Substitutions in a minibinder against a bacterial tetratricopeptide repeat protein

The binder covered a largely helical surface on its target, a bacterial tetratricopeptide repeat protein. Leucine, alanine, valine and tyrosine side chains made up the nonpolar part of that surface, with acidic residues and arginines around them.

Target sequence: MTRIGQTRMLLHGGDREEARNRFGELWQRLAVDGAPLHRCTLAHYMADAQDDPYDELAWDLRALTAAEGSEGRGDAALRALYPSLHLNLAADYVKLRRPDAARVHLDRARAASHALHDDGYGNGVRAAIARLTERLGTQ

Starting binder, 64 residues: MSRLEELIKEAEELAKKMSPEQRKIFRKLFDRRLKDVEEAGLSEASFDILEDFLNIKKKDVKNQ

Computed backbone of the complex, before any changes:
């Protein structure tokens, strides 16, 4: 994953267009034989590189799709990602001013939260779910 | 006729444009999306989300 790491450095350096180009090249390679976790991670980084909220949504949906495309084996690492995958989609729909769609994904993030570990990552995701829930004014 | 039936029909038309291997994967993913719609209570928001999924998938097929 050195190429993903190098491309992340471009993103953090503010060269977002070059990062998008590099992630796009990696995505084409991983679409053929890439591991689901790698494809999911790459799609998420591509979403973070987008300026257009609809393009961000599209890449976050591709990330969810990559995780789901490997279902049936019960990969614990992928299952632990489902809360954050849905949370990202909820946040995207908020940016797009579509709060009802955001709430659908937020409900799914909460329903999947049992898969989160009690660690820094999992606690961070739980906290983000709680914050977005408050922002949307839960139903 | 119903919005959901229209979206299912769109998915079936999209599947015809896929290779047999892609179609098999797509059908599993679409079945997961239908379950999501059911669990969301067949809300208009859940239909919006299903439509977004199909539109993005249409772009992915077109770019293949």
């Amino acid at each position: 994953m050195t190429r993903i790491g190098q491309t992340r450095m471009l993103l953090h350096g503010g060269d977002r267009e070059e990062a998008r180009n590099r992630f796009g090249e990696l995505w084409q390679r991983l679409a053929v034989d890439g591991a689901p976790l790698h494809r999911c991670t790459l799609a998420h980084y591509m979403a973070d590189a987008q300026d257009d909220p609809y393009d961000e949504l599209a890449w976050d949906l591709r990330a969810l799709t990559a995780a789901e495309g490997s279902e049936g084996r019960g990969d614990a690492a992928l299952r632990a990602l489902y809360p954050s995958l849905h949370l990202n989609l909820a946040a995207d729909y908020v940016k797009l001013r579509r709060p009802d769609a955001a709430r659908v994904h937020l409900d799914r993030a909460r329903a999947a939260s049992h898969a989160l570990h009690d660690d820094g990552y999992g606690n961070g995701v739980r906290a983000a779910i709680a914050r977005l829930t408050e922002r949307l004014g839960t139903q | 006729m119903s919005r959901l039936e229209e979206l299912i029909k769109e998915a079936e038309e999209l599947a015809k444009k896929m290779s047999p291997e892609q179609r098999k994967i797509f059908r599993k993913l679409f079945d997961r999306r239908l379950k999501d719609v059911e669990e969301a209570g067949l809300s208009e928001a859940s239909f919006d989300i299903l439509e977004d999924f199909l539109n993005i998938k249409k772009k992915d097929v077109k770019n293949q």

All structures and outcomes were computed, not measured, with each effect read from how the predicted interface scored before and after a change.

In the starting model, the binder's second helix lay against target T65, E68, G69, E71 and R108. Its third helix ran past target D100, the patch formed by Y93, A101, V104 and H105, and on to A58, L61 and R62. Each step was made on the best design so far, and its substitutions were kept only if it scored above that design.

Step 1 was L29→R + D36→E, both in the second helix. Binder L29 had rested on target T65, E68 and G69, while D36 lay against target R108, made a backbone hydrogen bond with it and sat near the like charge of target E68. The variant scored below the starting design. The binder took a different pose, with R29 forming a salt bridge to target E71 and E36 a hydrogen bond to target H105. These polar contacts may not have repaid the loss of the leucine's packing.

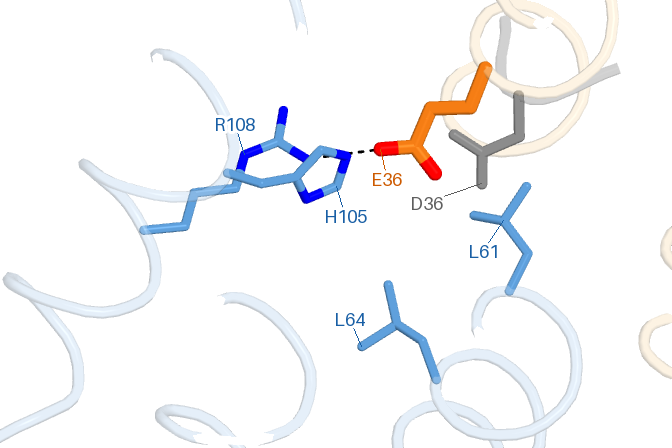
D36→E near target L61, L64, H105 and R108, with the old binder laid onto the new pose; the old side chain is gray, the new one orange and target residues blue. These views use one predicted model apiece and draw its polar contacts as dashes; the description keeps to bonds found in a majority of the models.

Step 2, L29→K + D36→E, again replaced the leucine on target T65, E68 and G69 and the aspartate beside target R108. This pair scored far below the starting design, and the model could not place the binder reliably. A flexible, charged lysine may have been a poor substitute for a compact nonpolar side chain, even next to a glutamate.

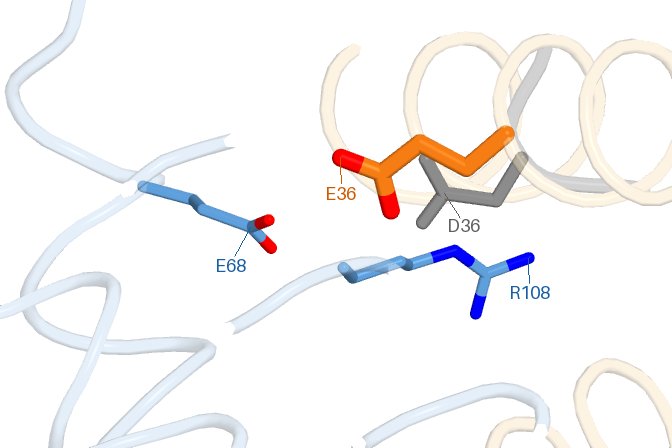
D36→E with target E68 and R108, the variant laid onto the earlier pose.

Step 3 moved to the third helix with F53→R + D60→I. Binder F53 had only grazed target L61 and T65, and D60 had formed a salt bridge with target R62. The score fell far below that of the start, with no dependable binding pose. Isoleucine could not keep the salt bridge and arginine put a charge beside a leucine, so either could have been responsible.

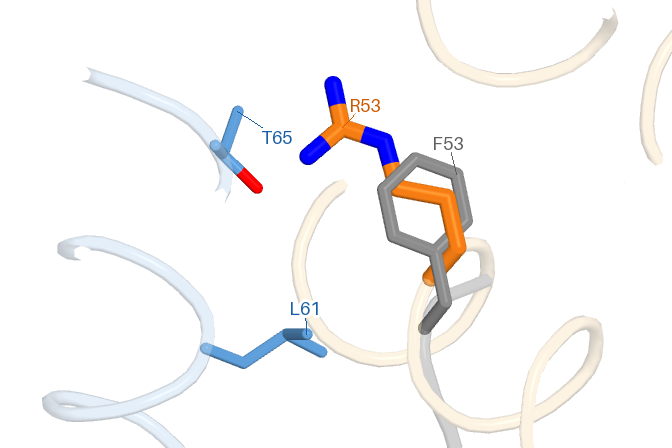
F53→R beside target L61 and T65, the variant laid onto the earlier pose.

Step 4 combined L14→I + R32→L. Binder L14, in the first helix, had no consistent contact with the target, whereas R32 lay against target E68 and paired with E71. The result scored far below the start, and its placement was uncertain. Removing a positive charge from between glutamates was the more obvious explanation, although an effect of I14 on the binder's fold could not be excluded.

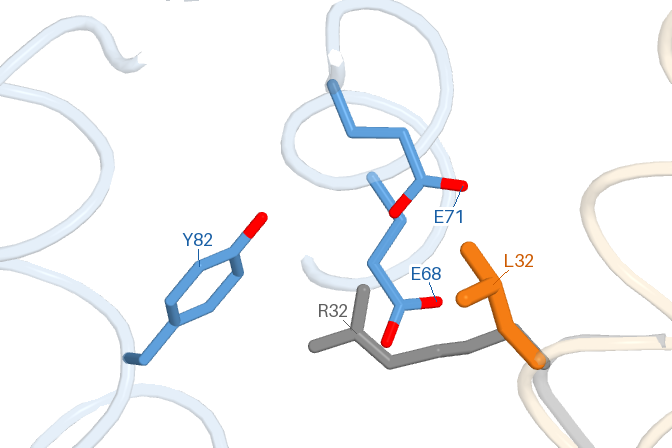
R32→L with target E68, E71 and Y82, the variant laid onto the earlier pose.

In step 5, I49→V + D52→E shortened one side chain and lengthened another. Binder I49 had nestled among target Y93, A101, V104 and H105, and D52 had made a hydrogen bond to target Y93 and a salt bridge to R98. Conservative as both looked, the variant scored far below the start. No trustworthy pose emerged to show whether the smaller nonpolar group or the longer acid was the difficulty.

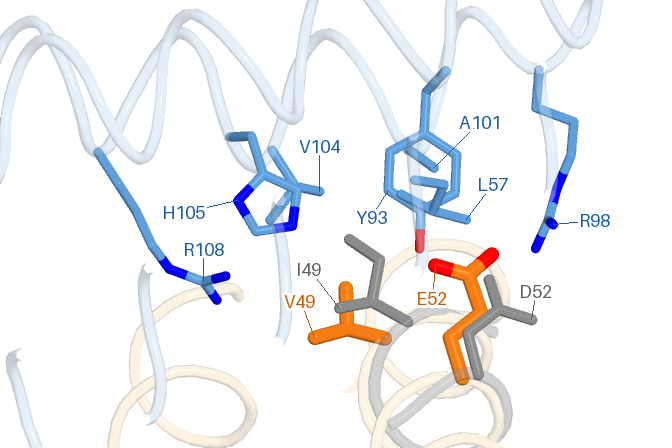
I49→V + D52→E among target Y93, R98, A101, V104 and H105, the variant laid onto the earlier pose.

Step 6 was Q22→E + D36→E. Binder Q22 had made no lasting target contact, and D36 was the aspartate between target E68 and R108. The variant scored about level with the start and was not kept. E22 stayed clear of the target, while E36 packed against target R108 and formed a salt bridge with it, still close to E68. Glutamate thus seemed tolerable at 36, which pointed to position 29 as the likelier source of the losses in steps 1 and 2.

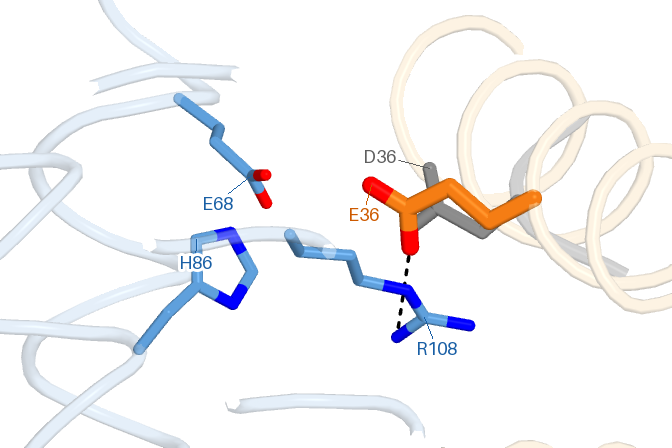
D36→E with target E68, H86 and R108.

Step 7, R32→D + D52→I, altered the binder arginine paired with target E71 and the aspartate bonded to target Y93 and R98. It scored far below the start, without a well-defined pose. An aspartate at 32 would be expected to repel the target's glutamates, and the isoleucine side chain at 52 could make neither of the old polar bonds. The two effects could not be separated.

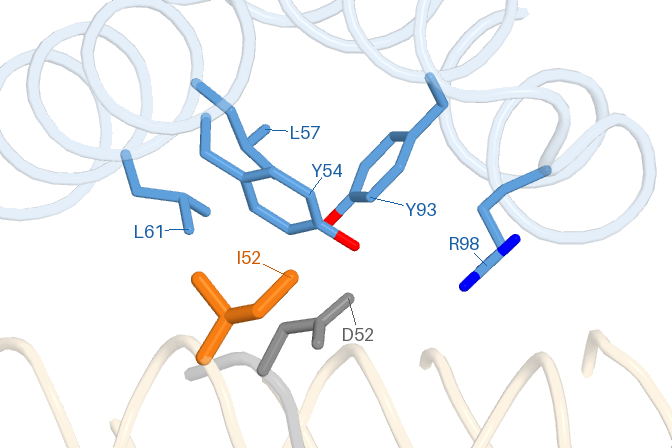
D52→I near target L57, L61, Y93 and R98.

Step 8 tried L29→M + D36→E, replacing the leucine on target T65, E68 and G69 and the aspartate on target R108. The score came in below the start. M29 touched only target T65, E36 kept the contacts of the aspartate, and binder E39 gained a salt bridge to target R108. Since methionine covered less of the site, nonpolar character alone appeared insufficient at 29, and leucine's branched shape probably mattered.

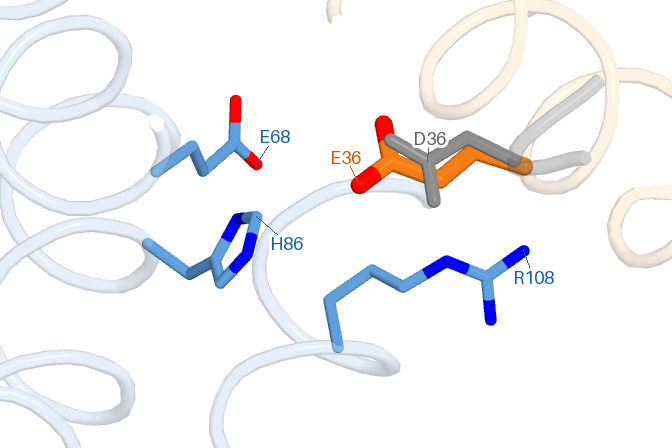
D36→E alongside target E68, H86 and R108.

Step 9 was R33→Y + F53→L. Binder R33 had formed a salt bridge with target E68, and F53 had brushed target L61 and T65. This design scored far below the start and could not be positioned with confidence. Tyrosine gave up a charge that complemented target E68, but the phenylalanine may also have mattered, perhaps by supporting the binder's own helices.

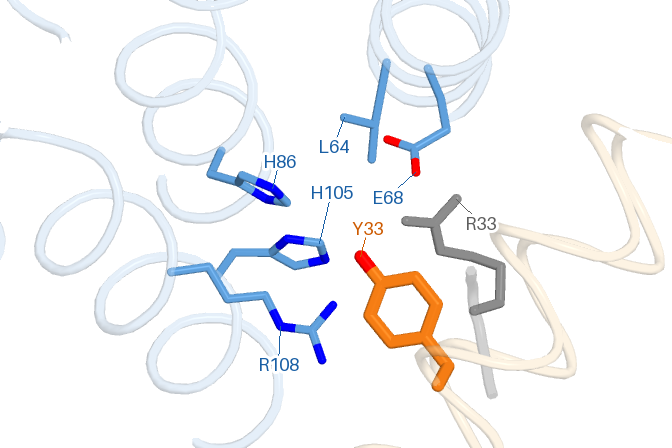
R33→Y near target L64, E68, H86, H105 and R108.

Step 10 paired S46→L + D52→E. Binder S46 had no regular partner on the target, while D52 held target Y93 and R98. The pair scored far below the start, leaving the pose unresolved. D52→E had now accompanied a large drop with two different partners, suggesting that the extra methylene misplaced the carboxylate, though the bulk of L46 could have contributed.

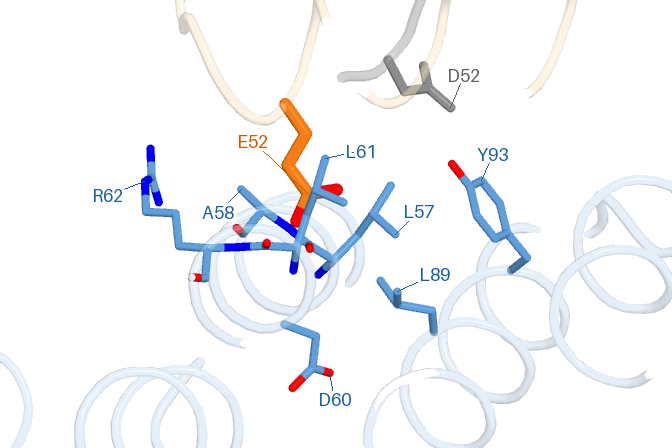
D52→E near target L57, L61 and Y93, the variant laid onto the earlier pose.

Step 11, L29→K + V37→Y, changed the binder leucine on target T65, E68 and G69 and a valine that only just reached target R108. The score landed far below the start, and no reliable complex was predicted. This echoed the lysine of step 2, so the cost of the much larger tyrosine, if any, remained unknown.

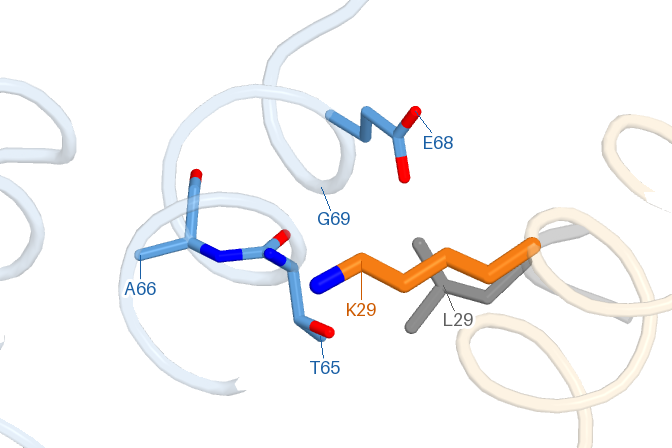
L29→K with target T65, A66, E68 and G69, the variant laid onto the earlier pose.

Step 12 was R32→K + D60→I. Binder R32 had engaged target E68 and E71, and D60 had paired with target R62. The variant scored far below the start, with its position on the target in doubt. Lysine kept the charge but lacked arginine's broad hydrogen-bonding head. The loss of the acid at 60, shared with step 3, was an equally plausible cause.

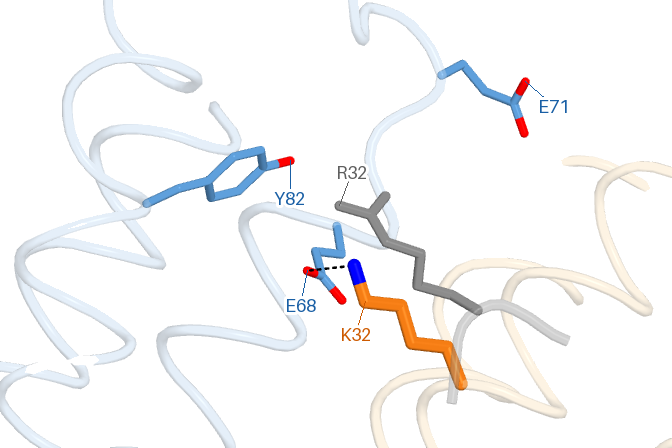
R32→K with target E68, E71 and Y82.

Step 13 introduced K28→R + I49→V. Binder K28, in the second helix, had no stable target contact, and I49 sat among target Y93, A101, V104 and H105. This variant scored above the start and became the best design so far, carrying both substitutions forward. R28 made a hydrogen bond to the backbone of target G69, and V49 kept all of the isoleucine's partners. Binder D52 now also packed against target Y93, while D36 lost its backbone hydrogen bond with target R108.

The arginine may have added an anchor at the edge of the site, and the valine may have let the third helix settle closer, but neither was tested alone. Valine's acceptability here strengthened the suspicion against D52→E in step 5.

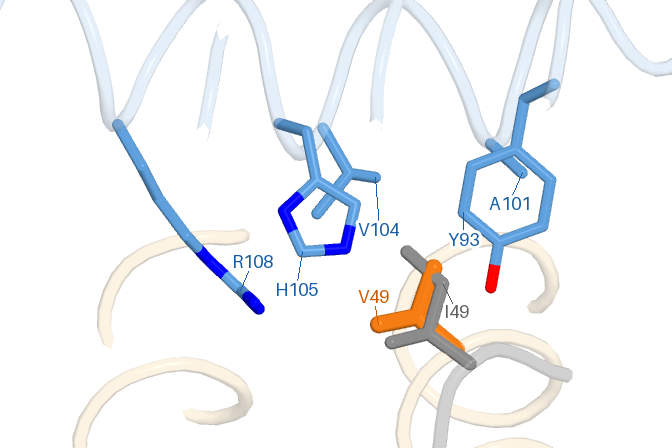
I49→V among target Y93, A101, V104, H105 and R108.

Step 14, A45→S + I56→V, changed both ends of the third helix's contact surface. Binder A45 had rested on target D100, and I56 at this stage touched target Y54, A58 and R62. The score rose above that of the step 13 design, so this became the best design so far and both substitutions were kept. S45 stayed against target D100 and added a hydrogen bond to it, while V56 lay on target A58, L61 and R62.

Neighboring binder residues joined in: A40 met target V104, S43 made a hydrogen bond to target D100, and S46 packed against the same aspartate. Binder R32 stopped packing on target E68, and D52 lost its salt bridge to target R98. A hydroxyl suited the target's carboxylate, and a shorter side chain at 56 may have eased the helix into place, so the credit belonged to the pair.

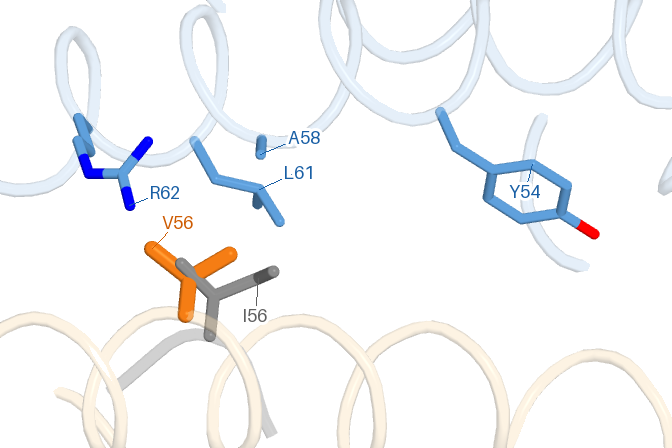
I56→V with target Y54, A58, L61 and R62.

Step 15 was L29→Q + S46→A. Binder L29 now lay on target E68, and S46 on target D100. The variant scored far below the best design so far and had no credible pose. Glutamine was another unbranched replacement for the leucine, and alanine removed a hydroxyl close to an acid. Either might have loosened the fit.

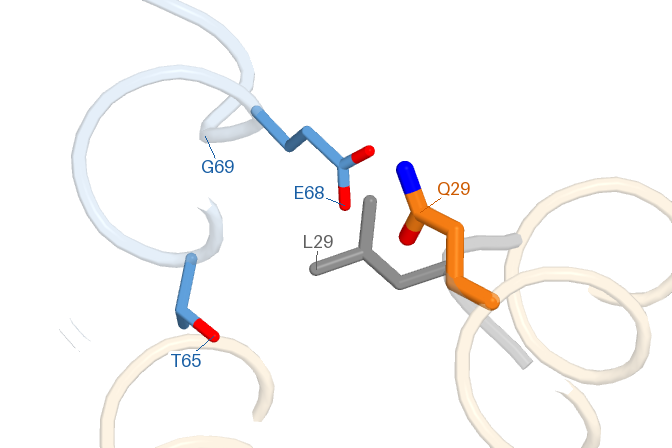
L29→Q with target T65, E68 and G69.

Step 16 combined I25→E + D36→E. Binder I25 had lightly touched target G69, and D36 both packed against target R108 and formed a salt bridge with it. The pair scored far below the best design so far. The pose shifted, E25 found no steady partner, and E36 kept only the salt bridge. Binder E39, A40 and S43 lost their respective contacts with target R108, V104 and D100. A new negative charge near the target's acidic patch may have displaced the binder, though the longer acid at 36 might also have fitted this design less well than it did the start.

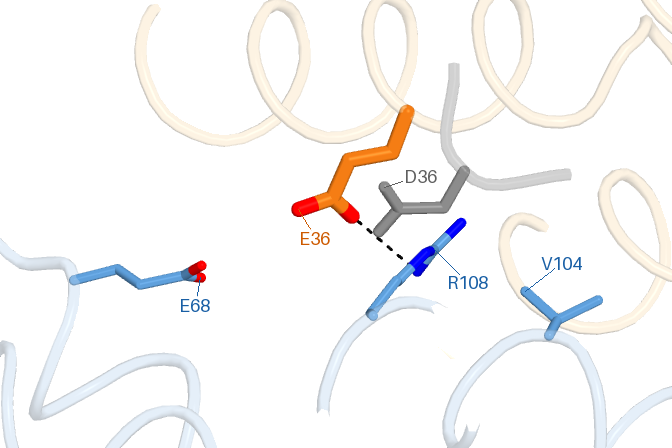
D36→E with target E68, V104 and R108.

Step 17 was V49→L + D60→W. Binder V49 had occupied the patch of target Y93, A101, V104 and H105, and D60 lay against target R62 in a salt bridge. The score dropped far below the best design so far. L49 no longer reached target H105, and W60 made no persistent contact. Binder D36 moved its packing from target R108 to V104, while A40 and S46 came away from target V104 and D100. Leucine, branching farther from the backbone than valine or isoleucine, may have unseated the helix, and the lost salt bridge probably added to the cost.

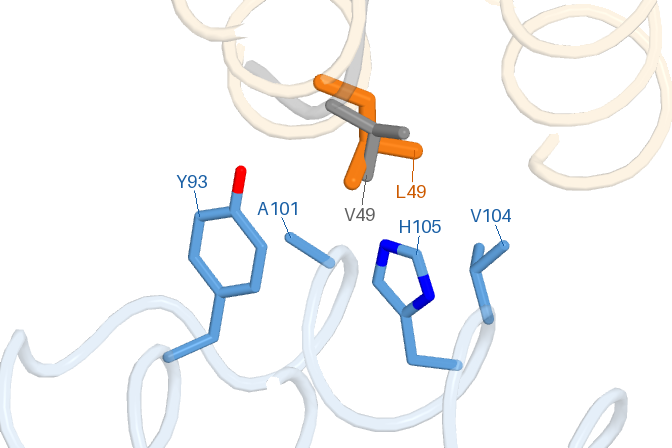
V49→L among target Y93, A101, V104 and H105.

Step 18, L29→H + D52→S, replaced the binder leucine on target E68 and the aspartate that lay against target L57 and Y93, hydrogen bonded to the tyrosine. It scored far below the best design so far, and the model settled on no convincing placement. Serine may have been too short to reach target Y93, and histidine's flat polar ring was a poor likeness of leucine.

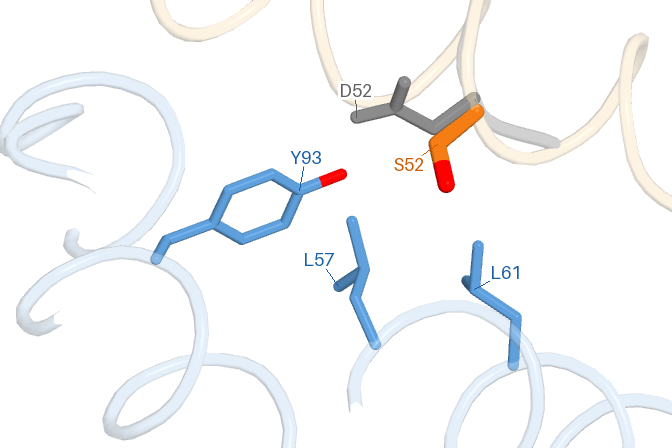
D52→S with target L57, L61 and Y93, the variant laid onto the earlier pose.

Step 19 was D52→N + V56→Y. Binder D52 had held target L57 and Y93, and V56 had fitted against target A58, L61 and R62. The variant scored far below the best design so far, with no secure pose. Asparagine kept the aspartate's size but offered a weaker hydrogen-bond acceptor, while tyrosine may have crowded a spot that accommodated valine and isoleucine. Neither explanation could be singled out.

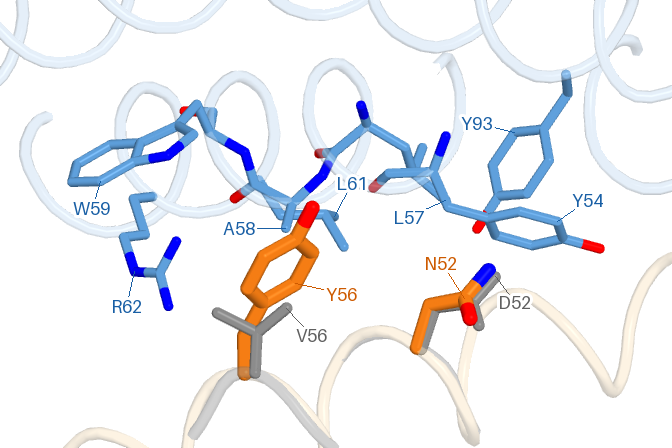
D52→N + V56→Y near target L57, A58, L61, R62 and Y93, the variant laid onto the earlier pose.

The best design overall was that of step 14, carrying K28→R + A45→S + I49→V + I56→V. It scored far above the start, and its interface was predicted with confidence.

Final sequence: MSRLEELIKEAEELAKKMSPEQRKIFRRLFDRRLKDVEEAGLSESSFDVLEDFLNVKKKDVKNQ

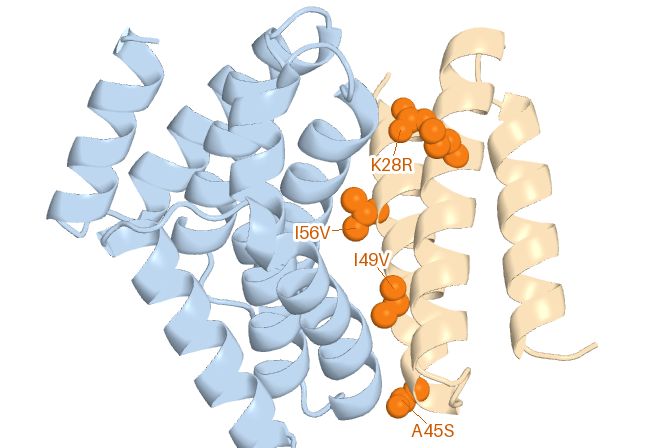
The whole final complex, with the target pale blue, the binder pale orange and the side chains that differ from the start as orange spheres.

Along the binder's second helix, the predictions favored complementary charges. In the final model, binder R28 paired with target E71 and bonded to the backbone of E68, R32 bridged both glutamates, and R33 paired with E68. Among these arginines, leucine remained the preferred side chain at 29. Farther along, binder D36 and E39 faced target R108, and A40 rested on target V104.

From the connecting loop through the third helix, the predictions favored small side chains. Binder S43, S45 and S46 gathered around target D100. Compact, beta-branched V49 filled the patch of target Y93, A101, V104 and H105, and V56 covered target A58, L61 and R62. Aspartates supplied the remaining anchors, with binder D48 on target R98, D52 on target Y93 and D60 on target R62.

Substitutions always came in pairs, so the warnings apply to combinations more firmly than to single residues. The predictions disfavored every variant that replaced binder L29, R32, R33, F53, D52 or D60, even with a close relative. They also argued against leucine at 49, a large ring at 56 and an added acid at 25, near the target's glutamates.